The target, an output domain-containing protein from Thermococcus annotated as Nitrosopumilus (possibly one domain of it): MSDPRVGSAMVTATAKEILRRLGRPFEATITAYLNSKYDKGIEIIEEDPRKFYSALKELFGEFAAKIFIYNLVAELHLPVKSTEIEDLLQILEEYIGG
The binder, a nanobody, as it starts: QVQLQESGGGLVQAGGSLRLSCAASGRTLSDYAMGWFRQAPGTEREFVAAIIWSSGSAYYADSVKGRFTISIDKAKNTVYLQMNSLKPEDTAVYYCAALGSDESLFLKAYWGQGTQVTVSS

Backbone model:
């Protein structure tokens, strides 16, 4: 049985896995950023993927942030019809809300 | 493409201060987050502090907040870590890191060689 809470947790887990494959400093750095700005960790992506994207963009640049979101959507096996960041964020928002 | 060289490590008594430097060459750092990490024997490398080069915004591990300050000198292409009120637990090799994407489109971490900090009790 699918539970919206379980689907949202999969987004966080997948994001952490991608960060860990890039190297430990990336997860640690974005976690420190999110804690400072929002008193949250990586799980903020379950509440507001756009805040998470903005954090990636500020820390690592827009280009890297877009690639990260694309990889996240792809690894969640979500339907990707476009590489535009707005479309990708919308897909994530629908997945989290569903 | 980015070369990082740490300096400023050494032996210091507990309660003392030390300033680490990280000189960068090869590329400008305008699109990078810069960080300091440390590794004690038998442990994994852990986060200490980070600064966003463009904005100067800084972030710290809880264990060092209020004692350590990360800063940049853009003219010298250098990142600093001012370490005050040092404790034996701060003993580690300190590594500078540059975090960002390069022309390969992937996020990469560039590391220095490390500088030893030893805090005696």
């Amino acid at each position: 049985m699918s539970d919206p809470r379980v689907g949202s947790a999969m987004v966080t887990a997948t994001a952490k896995e991608i960060l860990r494959r890039l190297g430990r400093p990336f997860e640690a750095t974005i976690t420190a950023y999110l804690n400072s700005k929002y008193d949250k960790g990586i799980e903020i992506i379950e509440e507001d993927p756009r805040k998470f994207y903005s954090a990636l963009k500020e820390l690592f640049g827009e280009f890297a942030a877009k690639i990260f979101i694309y990889n996240l959507v792809a690894e969640l096996h979500l339907p990707v019809k476009s590489t535009e960041i707005e479309d990708l964020l919308q897909i994530l928002e629908e997945y989290i809300g569903g | 493409q980015v070369q990082l060289q740490e300096s400023g490590g050494g032996l210091v008594q507990a309660g003392g201060s030390l300033r680490l430097s990280c000189a960068a060459s090869g590329r400008t750092l305008s699109d990078y987050a810069m960080g300091w990490f440390r590794q004690a024997p038998g442990t994994e490398r852990e986060f200490v502090a980070a600064i966003i080069w463009s904005s100067g915004s800084a972030y710290y591990a809880d264990s060092v907040k209020g004692r350590f300050t990360i800063s940049i000198d853009k003219a010298k292409n250098t990142v600093y870590l001012q370490m005050n009120s040092l404790k034996p637990e701060d003993t580690a090799v300190y590594y500078c890191a540059a975090l960002g994407s390069d022309e390969s489109l992937f996020l990469k971490a560039y590391w220095g060689q490390g500088t030893q900090v030893t805090v005696s009790s």

Numbering runs sequentially along each chain as shown, not by an antibody scheme. The site lies on target helices and is mostly greasy: L22, P25, F26, A28, A32, L59, F60, F63, A64 and I67, with the aromatic Y33 among them. Polar or charged groups (R24, T29, N35, S36, E58) are interspersed. In the starting model, binder L99 and L107, both in CDR3, lie against the F26 and F60 region, while I52 and Y59 in CDR2 reach Y33. A33 in CDR1 meets L59, L105 meets F63, and framework E44 forms a salt bridge with R24. Structures and binding changes alike are computed predictions, and no measurement has confirmed them. In each trial, the parent sequence is the best design so far.

Problem: True or false: relative to the parent sequence, G100M + L107K, both in CDR3, is predicted to favor binding to the target.

Solution: False; it is predicted to disfavor binding, by a large margin. In the parent sequence, L107 nestles among target L22, F26, F60 and A64, while G100 only grazes F26. The variant has no dependable modelled pose, so its new contacts cannot be read. A likely reason is that lysine brings a positive charge into a greasy pocket. The parent sequence stands.

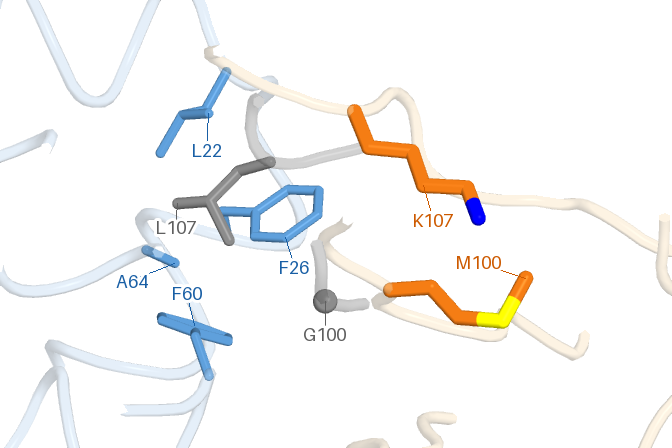
Close-up of G100M + L107K, with old side chains gray, new ones orange, and target residues L22, F26, F60 and A64 blue. In every panel, a dashed line is a polar contact in that particular model; the text goes by what most predictions agree on, which may be fewer bonds.

Problem: With A33L in CDR1 + L99Y in CDR3, is predicted binding to the target tightened or loosened?

Solution: Loosened, by the look of it, and greatly. A33 sits against target L59, and L99 against P25, F26, T29 and F60. Again the model settles on no reliable pose. Leucine is much larger than alanine, so crowding beside L59 is a plausible cause, but the pair does not show which substitution does the harm. Neither is kept.

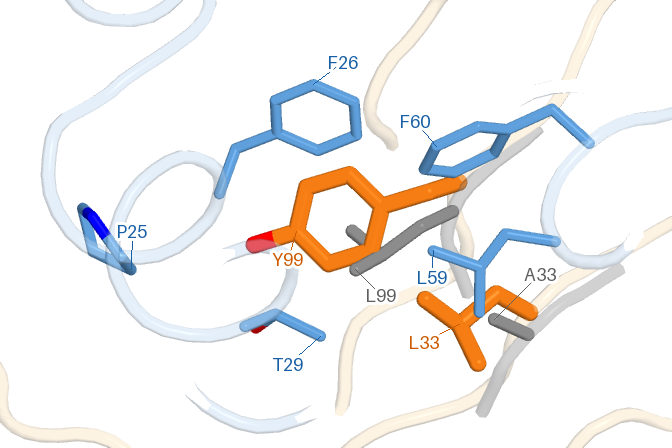
Close-up of A33L + L99Y, with target residues P25, F26, T29, L59 and F60.

Problem: Would it be possible for you to tell me how predicted binding shifts, if at all, with the L99Y + L107Y variant of this binder? Both positions are in CDR3.

Solution: It doesn't shift appreciably. Y99 keeps the neighbors of L99 (target P25, F26, T29 and F60) and adds a hydrogen bond to T29. Y107 keeps L22, F26 and A64, loses F60, and gains a hydrogen bond to the backbone of A64. Elsewhere, I52 loses E58 and A109 loses F26, while F37 gains A28. Tyrosine is both aromatic and polar, so the new hydrogen bonds may offset the lost packing. The parent sequence is unchanged.

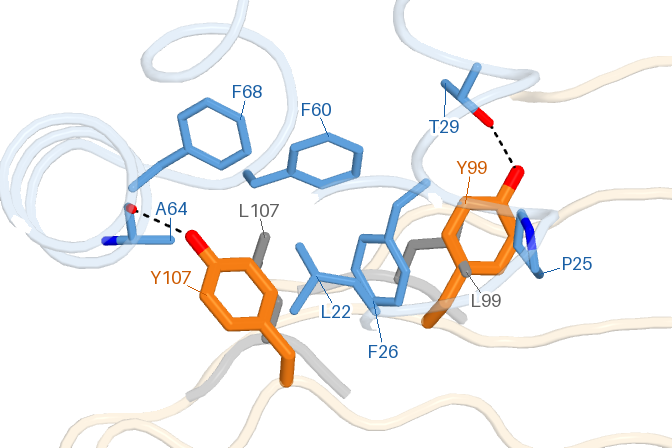
Close-up of L99Y + L107Y, with target residues L22, P25, F26, T29, F60, A64 and F68.

Problem: Categorize L99W + L107I, two CDR3 substitutions, by predicted effect: affinity-enhancing, affinity-reducing, or affinity-neutral.

Solution: Affinity-reducing, according to the prediction. The leucines at 99 and 107 share target F26 and F60, with L99 also touching P25 and T29, and L107 touching L22 and A64. No trustworthy pose emerges for the variant. Tryptophan's extra bulk may be too much at position 99, though L107I changes at the same time. Both leucines stay.

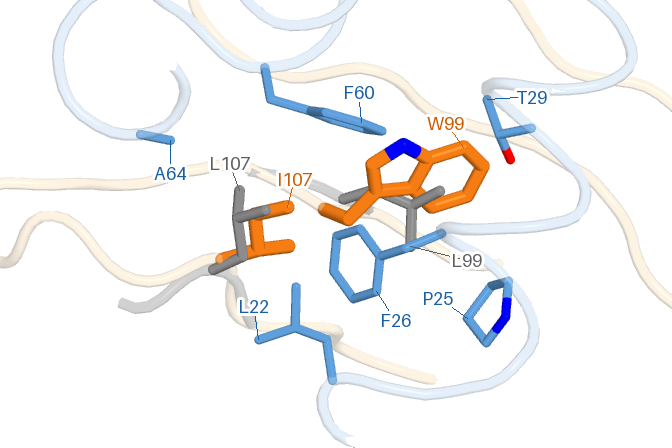
Close-up of L99W + L107I, the variant laid onto the earlier design's pose, with target residues L22, P25, F26, T29, F60 and A64.

Problem: Is the I52L + S101G variant, changed in CDR2 and CDR3, predicted to strengthen or weaken binding to the target?

Solution: Predicted to weaken it. I52 lies against target Y33, E58 and L59; L52 keeps E58 and L59 but loses Y33. Position 101 lightly brushes F60 and A64 with either residue. Leucine is as greasy as isoleucine but differently shaped, which may be why it misses Y33. The substitutions are not separated, and neither is carried forward.

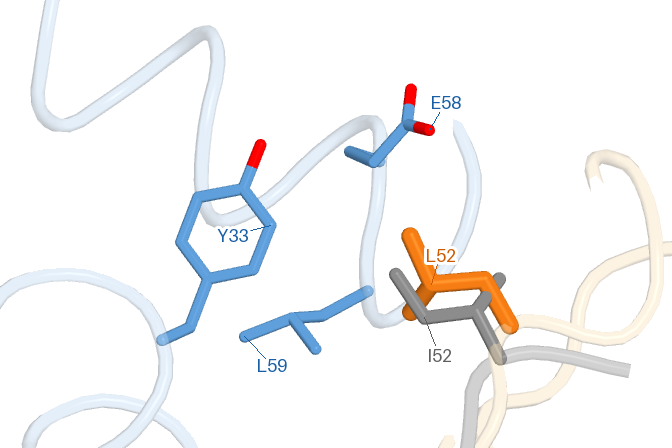
Close-up of I52L, with target residues Y33, E58 and L59.

Problem: True or false: relative to the parent sequence, A33T in CDR1 + G100T in CDR3 is predicted to favor binding to the target.

Solution: True. T33 still rests against target L59, as A33 does, and its side chain adds a hydrogen bond to the backbone of L59. T100 has the same slight contact with F26 as G100. The new hydrogen bond is the likeliest contributor, since threonine has a hydroxyl that alanine lacks, but the pair is tested only together. Both substitutions are carried forward into a new parent sequence.

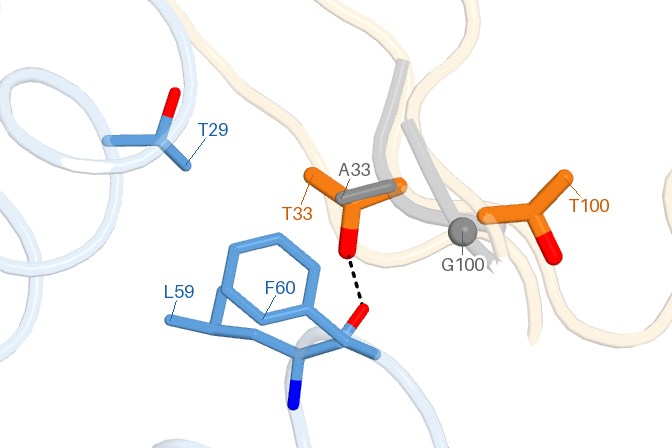
Close-up of A33T + G100T, with target residues T29, L59 and F60.

Problem: With L99F + A109G, both in CDR3, is predicted binding to the target tightened or loosened?

Solution: Loosened, by the look of it. F99 holds on to target P25, F26 and F60 but loses T29. G109 has only a faint contact with F26, where A109 sits firmly against it. F106 gains a contact with L22, evidently too little to compensate. Glycine has no side chain to offer F26, which may contribute, though the two changes cannot be told apart. The parent sequence keeps L99 and A109.

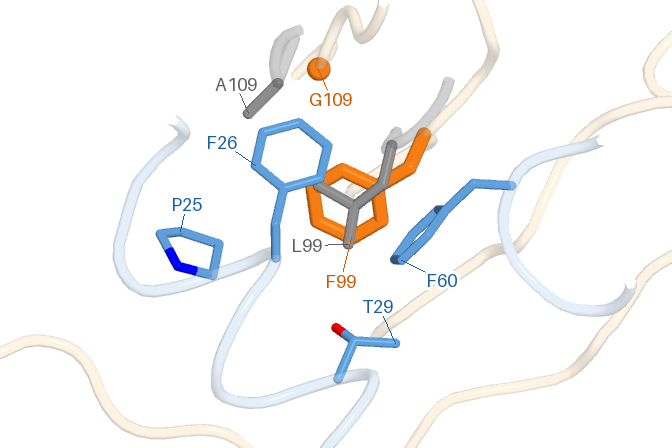
Close-up of L99F + A109G, with target residues P25, F26, T29 and F60.

Problem: Would it be possible for you to tell me how predicted binding shifts, if at all, with the L105G + K108Y variant of this binder? Both positions are in CDR3.

Solution: It shifts upward. The direct contacts alone do not obviously explain why: L105 packs against target F63, whereas G105 merely skims F63, A64 and I67, and position 108 stays at the fringe of F26 throughout. The visible gain is at S101, whose side chain now hydrogen-bonds to the backbone of F60. That added polar contact may help. G105 and Y108 both join the parent sequence.

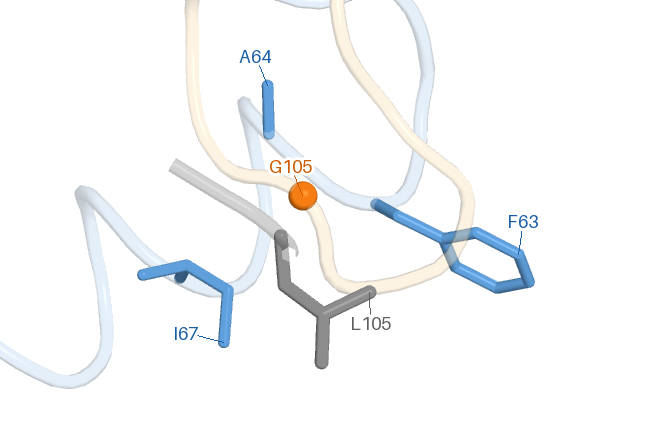
Close-up of L105G, with target residues F63, A64 and I67.

Problem: Categorize Y59A in CDR2 + F106R in CDR3 by predicted effect: affinity-enhancing, affinity-reducing, or affinity-neutral.

Solution: Affinity-enhancing, according to the prediction. Y59 touches target A32, Y33 and S36; A59 gives up S36 but keeps the other two. Nearby, I52 and S57 both gain contact with Y33, while L99 loses P25. Position 106 has no lasting target contact before or after. The smaller alanine may leave its neighbors room to approach Y33, but what F106R contributes is unclear. Both substitutions are carried forward.

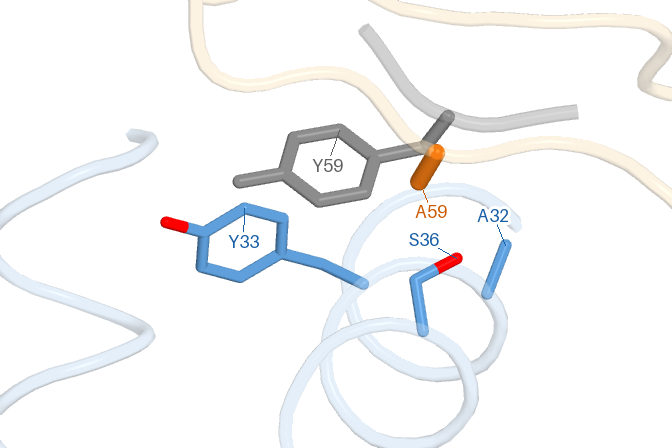
Close-up of Y59A, with target residues A32, Y33 and S36.

Problem: Is the L99P + Y108R variant, changed twice in CDR3, predicted to strengthen or weaken binding to the target?

Solution: Predicted to weaken it, and severely. The modelled binder adopts another pose. L99 rests on target F26, T29 and F60; P99 loses T29 and touches A64 instead. Y108 lies at the edge of F26, whereas R108 lies near L22. A positive charge beside greasy L22 is a poor match and may contribute, although the proline cannot be ruled out. The parent sequence remains.

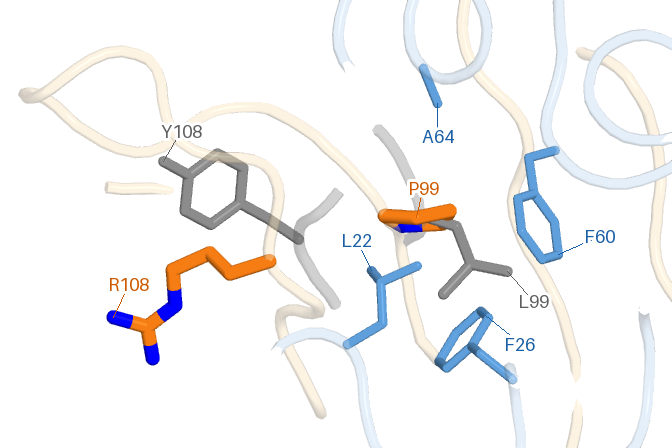
Close-up of L99P + Y108R, the old binder laid onto the new pose, with target residues L22, F26, F60 and A64.

Problem: True or false: relative to the parent sequence, L107M + Y108P, neighbors in CDR3, is predicted to favor binding to the target.

Solution: False; it is predicted to disfavor binding. The contacts give little explanation. M107 touches the same target residues as L107, namely L22, F26 and F60, and P108 keeps the slight contact of Y108 with F26. L99 even regains P25, while S57 loses Y33. Losing the aromatic ring at 108 may matter, but this is a tentative reading. Neither substitution is kept.

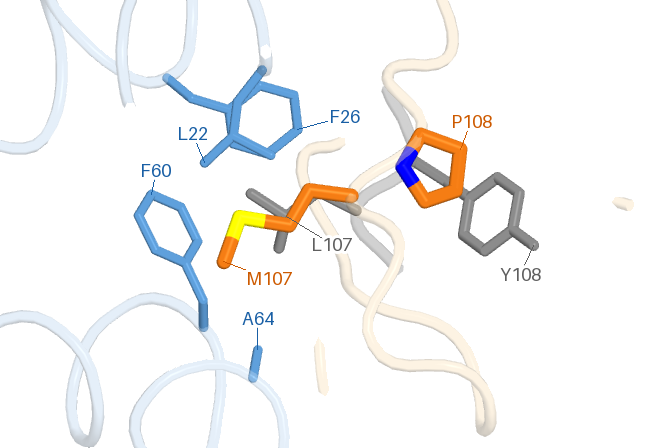
Close-up of L107M + Y108P, with target residues L22, F26, F60 and A64.

Problem: With I52Y in CDR2 + L99P in CDR3, is predicted binding to the target tightened or loosened?

Solution: Loosened, by the look of it, and heavily. I52 fits against target Y33, E58 and L59, and L99 against F26, T29 and F60. The variant yields no pose worth reading, so the fate of these contacts is unknown. Tyrosine is larger and more polar than isoleucine and may not fit the same space, but proline arrives with it. I52 and L99 are retained.

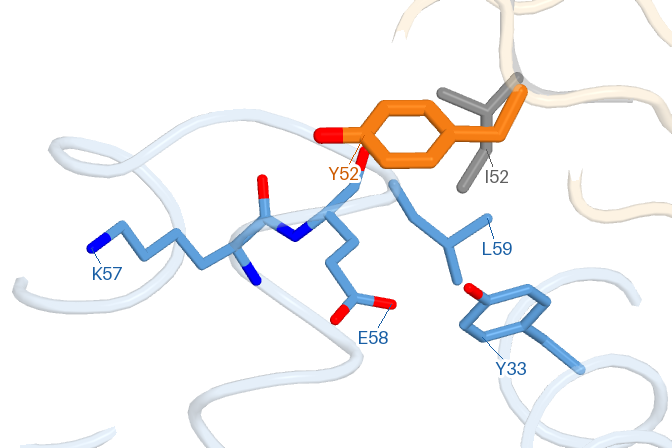
Close-up of I52Y, the variant laid onto the earlier design's pose, with target residues Y33, K57, E58 and L59.

Problem: Would it be possible for you to tell me how predicted binding shifts, if at all, with the T33I + G105R variant of this binder? The positions are in CDR1 and CDR3.

Solution: It shifts downward, a long way. T33 both touches target L59 and hydrogen-bonds to its backbone, while G105 makes only light contact with F63, A64 and I67. The model offers no firm pose for the variant. Isoleucine has no hydroxyl with which to replace the hydrogen bond, a probable part of the loss, but the large, charged arginine may be equally to blame. The parent sequence holds.

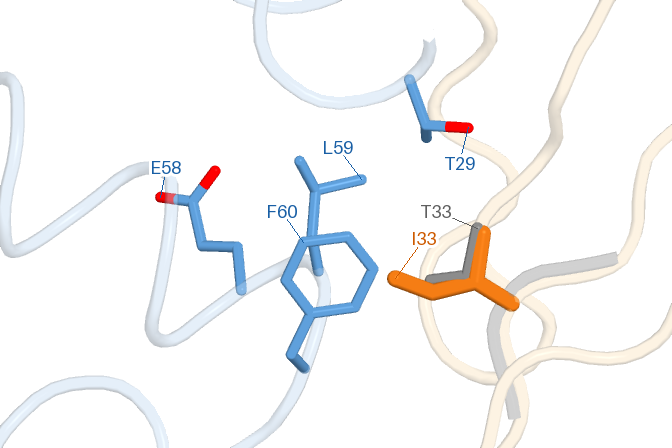
Close-up of T33I, the variant laid onto the earlier design's pose, with target residues T29, E58, L59 and F60.

Problem: Categorize S57R in CDR2 + L107F in CDR3 by predicted effect: affinity-enhancing, affinity-reducing, or affinity-neutral.

Solution: Affinity-neutral, or close to it, in the prediction. R57 keeps the contact of S57 with target Y33 and forms a salt bridge with E58, but it also sits close to K37, which carries the same charge. F107 keeps L22, F26 and F60 and adds A64, and E103 gains F63. The attraction to E58 and the repulsion from K37 may partly cancel. With no clear gain, the parent sequence is unchanged.

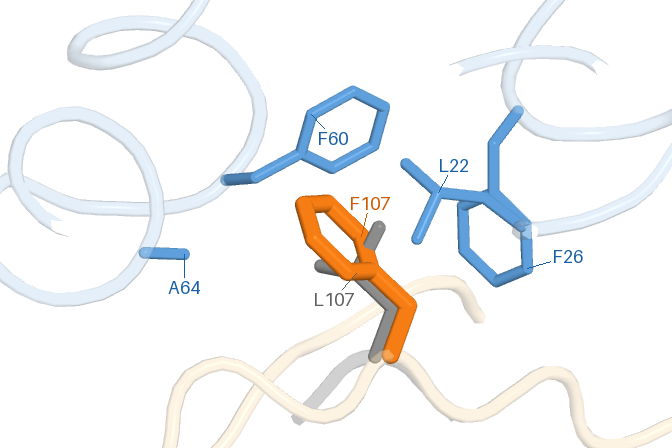
Close-up of L107F, with target residues L22, F26, F60 and A64.

Problem: Is the I52L + Y108R variant, changed in CDR2 and CDR3, predicted to strengthen or weaken binding to the target?

Solution: Predicted to weaken it, by a wide margin. The binder shifts to a different pose, in which L52 leaves target Y33, E58 and L59 and contacts G61 instead. R108 moves from the margin of F26 to that of L22. As before, arginine's charge is poorly suited to such greasy surroundings, which may help displace the binder, though L52 may share the blame. Neither change is adopted.

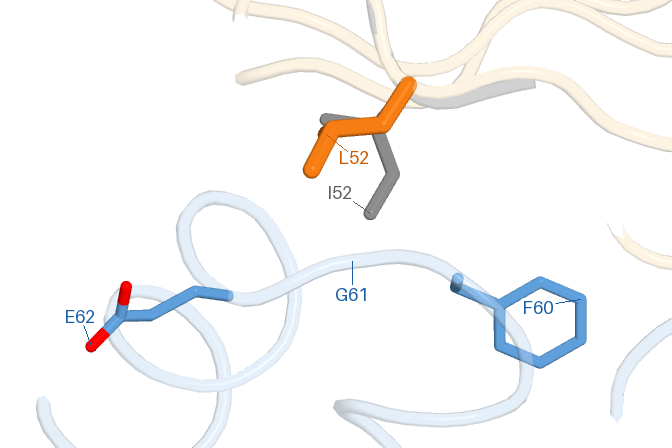
Close-up of I52L, the old binder laid onto the new pose, with target residues F60, G61 and E62.

Problem: True or false: relative to the parent sequence, A59Y in CDR2 + S104G in CDR3 is predicted to favor binding to the target.

Solution: False; it is predicted to disfavor binding. Y59 recovers target S36 while keeping A32 and Y33, L99 regains P25, and L107 gains A64. G104 lightly touches F63 as well as I67. Yet S57 loses Y33. Tyrosine's bulk may crowd S57 away, so a longer contact list is not necessarily a better interface. A59 and S104 stay.

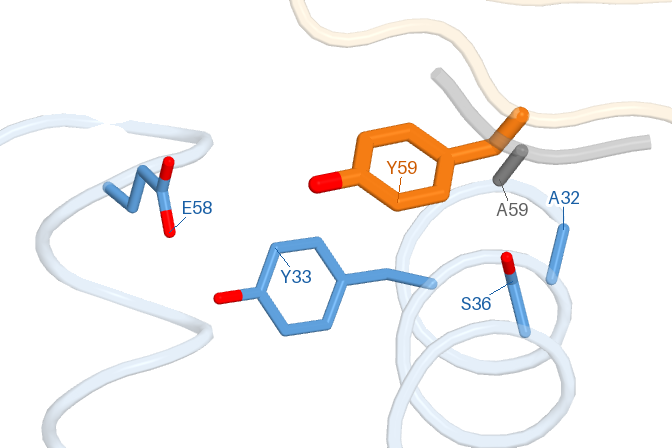
Close-up of A59Y, with target residues A32, Y33, S36 and E58.

Problem: With S57E in CDR2 + L99V in CDR3, is predicted binding to the target tightened or loosened?

Solution: Loosened, by the look of it, and by a great deal. The pose changes. S57 touches target Y33, but E57 finds no stable partner; V99 keeps F26 and loses T29 and F60. Glutamate's negative charge is a poor match for a region containing E58, which may contribute, but valine's lost contacts could matter just as much. The parent sequence is kept.

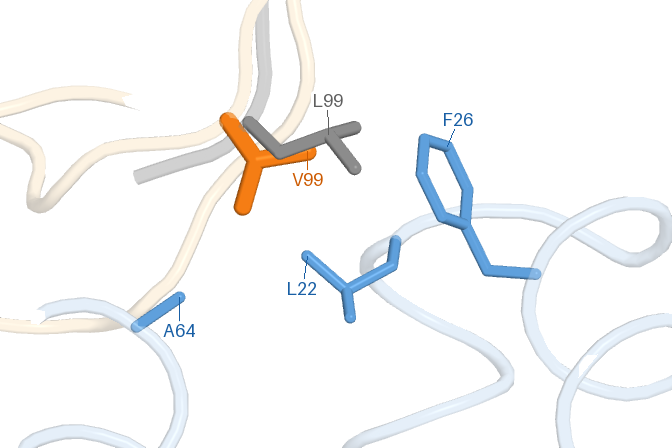
Close-up of L99V, the old binder laid onto the new pose, with target residues L22, F26 and A64.

Problem: Would it be possible for you to tell me how predicted binding shifts, if at all, with the I52Y + S101A variant of this binder? The positions are in CDR2 and CDR3.

Solution: It shifts sharply downward. Y52 abandons target Y33, E58 and L59 for F63, and S57 also loses Y33. S101 hydrogen-bonds to the backbone of F60; A101 has no hydroxyl to do so and only grazes F63 and I67. That missing polar contact may add to the loss, but the effects of the two substitutions remain entangled. Both are dropped.

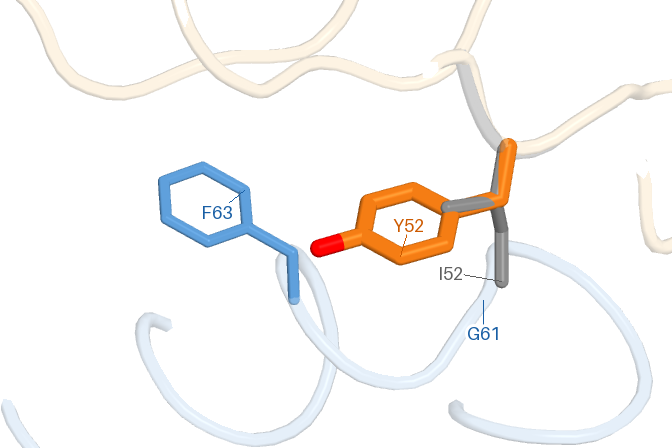
Close-up of I52Y, the old binder laid onto the new pose, with target residues G61 and F63.

Problem: Categorize S101D + Y108L, both in CDR3, by predicted effect: affinity-enhancing, affinity-reducing, or affinity-neutral.

Solution: Affinity-reducing, according to the prediction. The pose differs again. D101 rests against target F63 and no longer makes the hydrogen bond of S101 to the backbone of F60. L108 leaves the edge of F26 and lies against R21. Aspartate's negative charge suits greasy F63 poorly, a possible reason, though L108 may also matter. The parent sequence is retained.

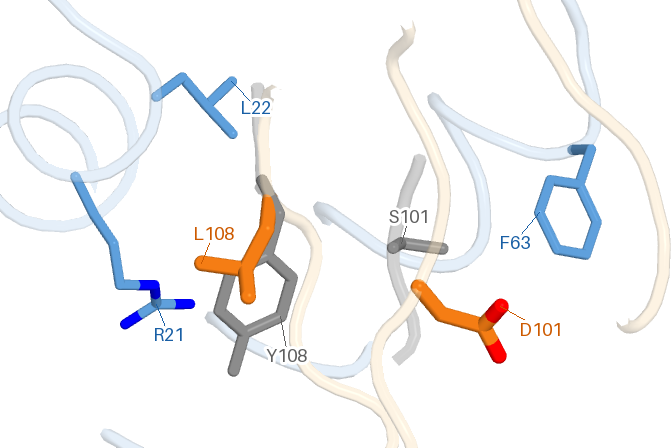
Close-up of S101D + Y108L, the old binder laid onto the new pose, with target residues R21, L22 and F63.

The best design overall is therefore the parent sequence carrying A33T, G100T, L105G, K108Y, Y59A and F106R: QVQLQESGGGLVQAGGSLRLSCAASGRTLSDYTMGWFRQAPGTEREFVAAIIWSSGSAAYADSVKGRFTISIDKAKNTVYLQMNSLKPEDTAVYYCAALTSDESGRLYAYWGQGTQVTVSS

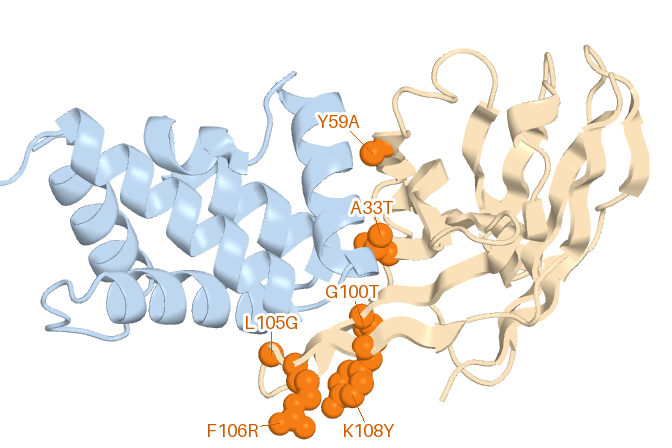
The whole final complex, with the target pale blue, the binder pale orange, and the side chains that differ from the start shown as orange spheres.

It is predicted to bind far better than the starting design, and its modelled interface is a confident one. What does this target want from a binder? Every trial changes two positions at once, so each lesson is a tendency in the predictions, not a proven single effect.

At the center, the predictions favor leucine at 99 and 107, facing target F26 and F60. Aromatic residues at 107 appear tolerable, as does tyrosine at 99 when paired with tyrosine at 107. Variants with tryptophan, phenylalanine, proline or valine at 99 all fare worse, as does the one with lysine at 107.

In CDR2, isoleucine at 52 suits Y33, E58 and L59; every variant with leucine or tyrosine there loses ground. Small alanine at 59 is favored over tyrosine. At 57, serine serves well, arginine looks neutral, and glutamate appears in a much weaker variant.

Small hydroxyl side chains are favored where they can reach the target's backbone: threonine at 33 toward L59, and serine at 101 toward F60. Greasy replacements at 33 appear only in much weaker variants. At the rim, glycine at 105 and tyrosine at 108 are preferred, though their contacts do not explain why. The roles of threonine at 100 and arginine at 106 remain unresolved.

Above all, the predictions advise against placing charge beside the greasy helical surface, or adding bulk where the fit already looks close.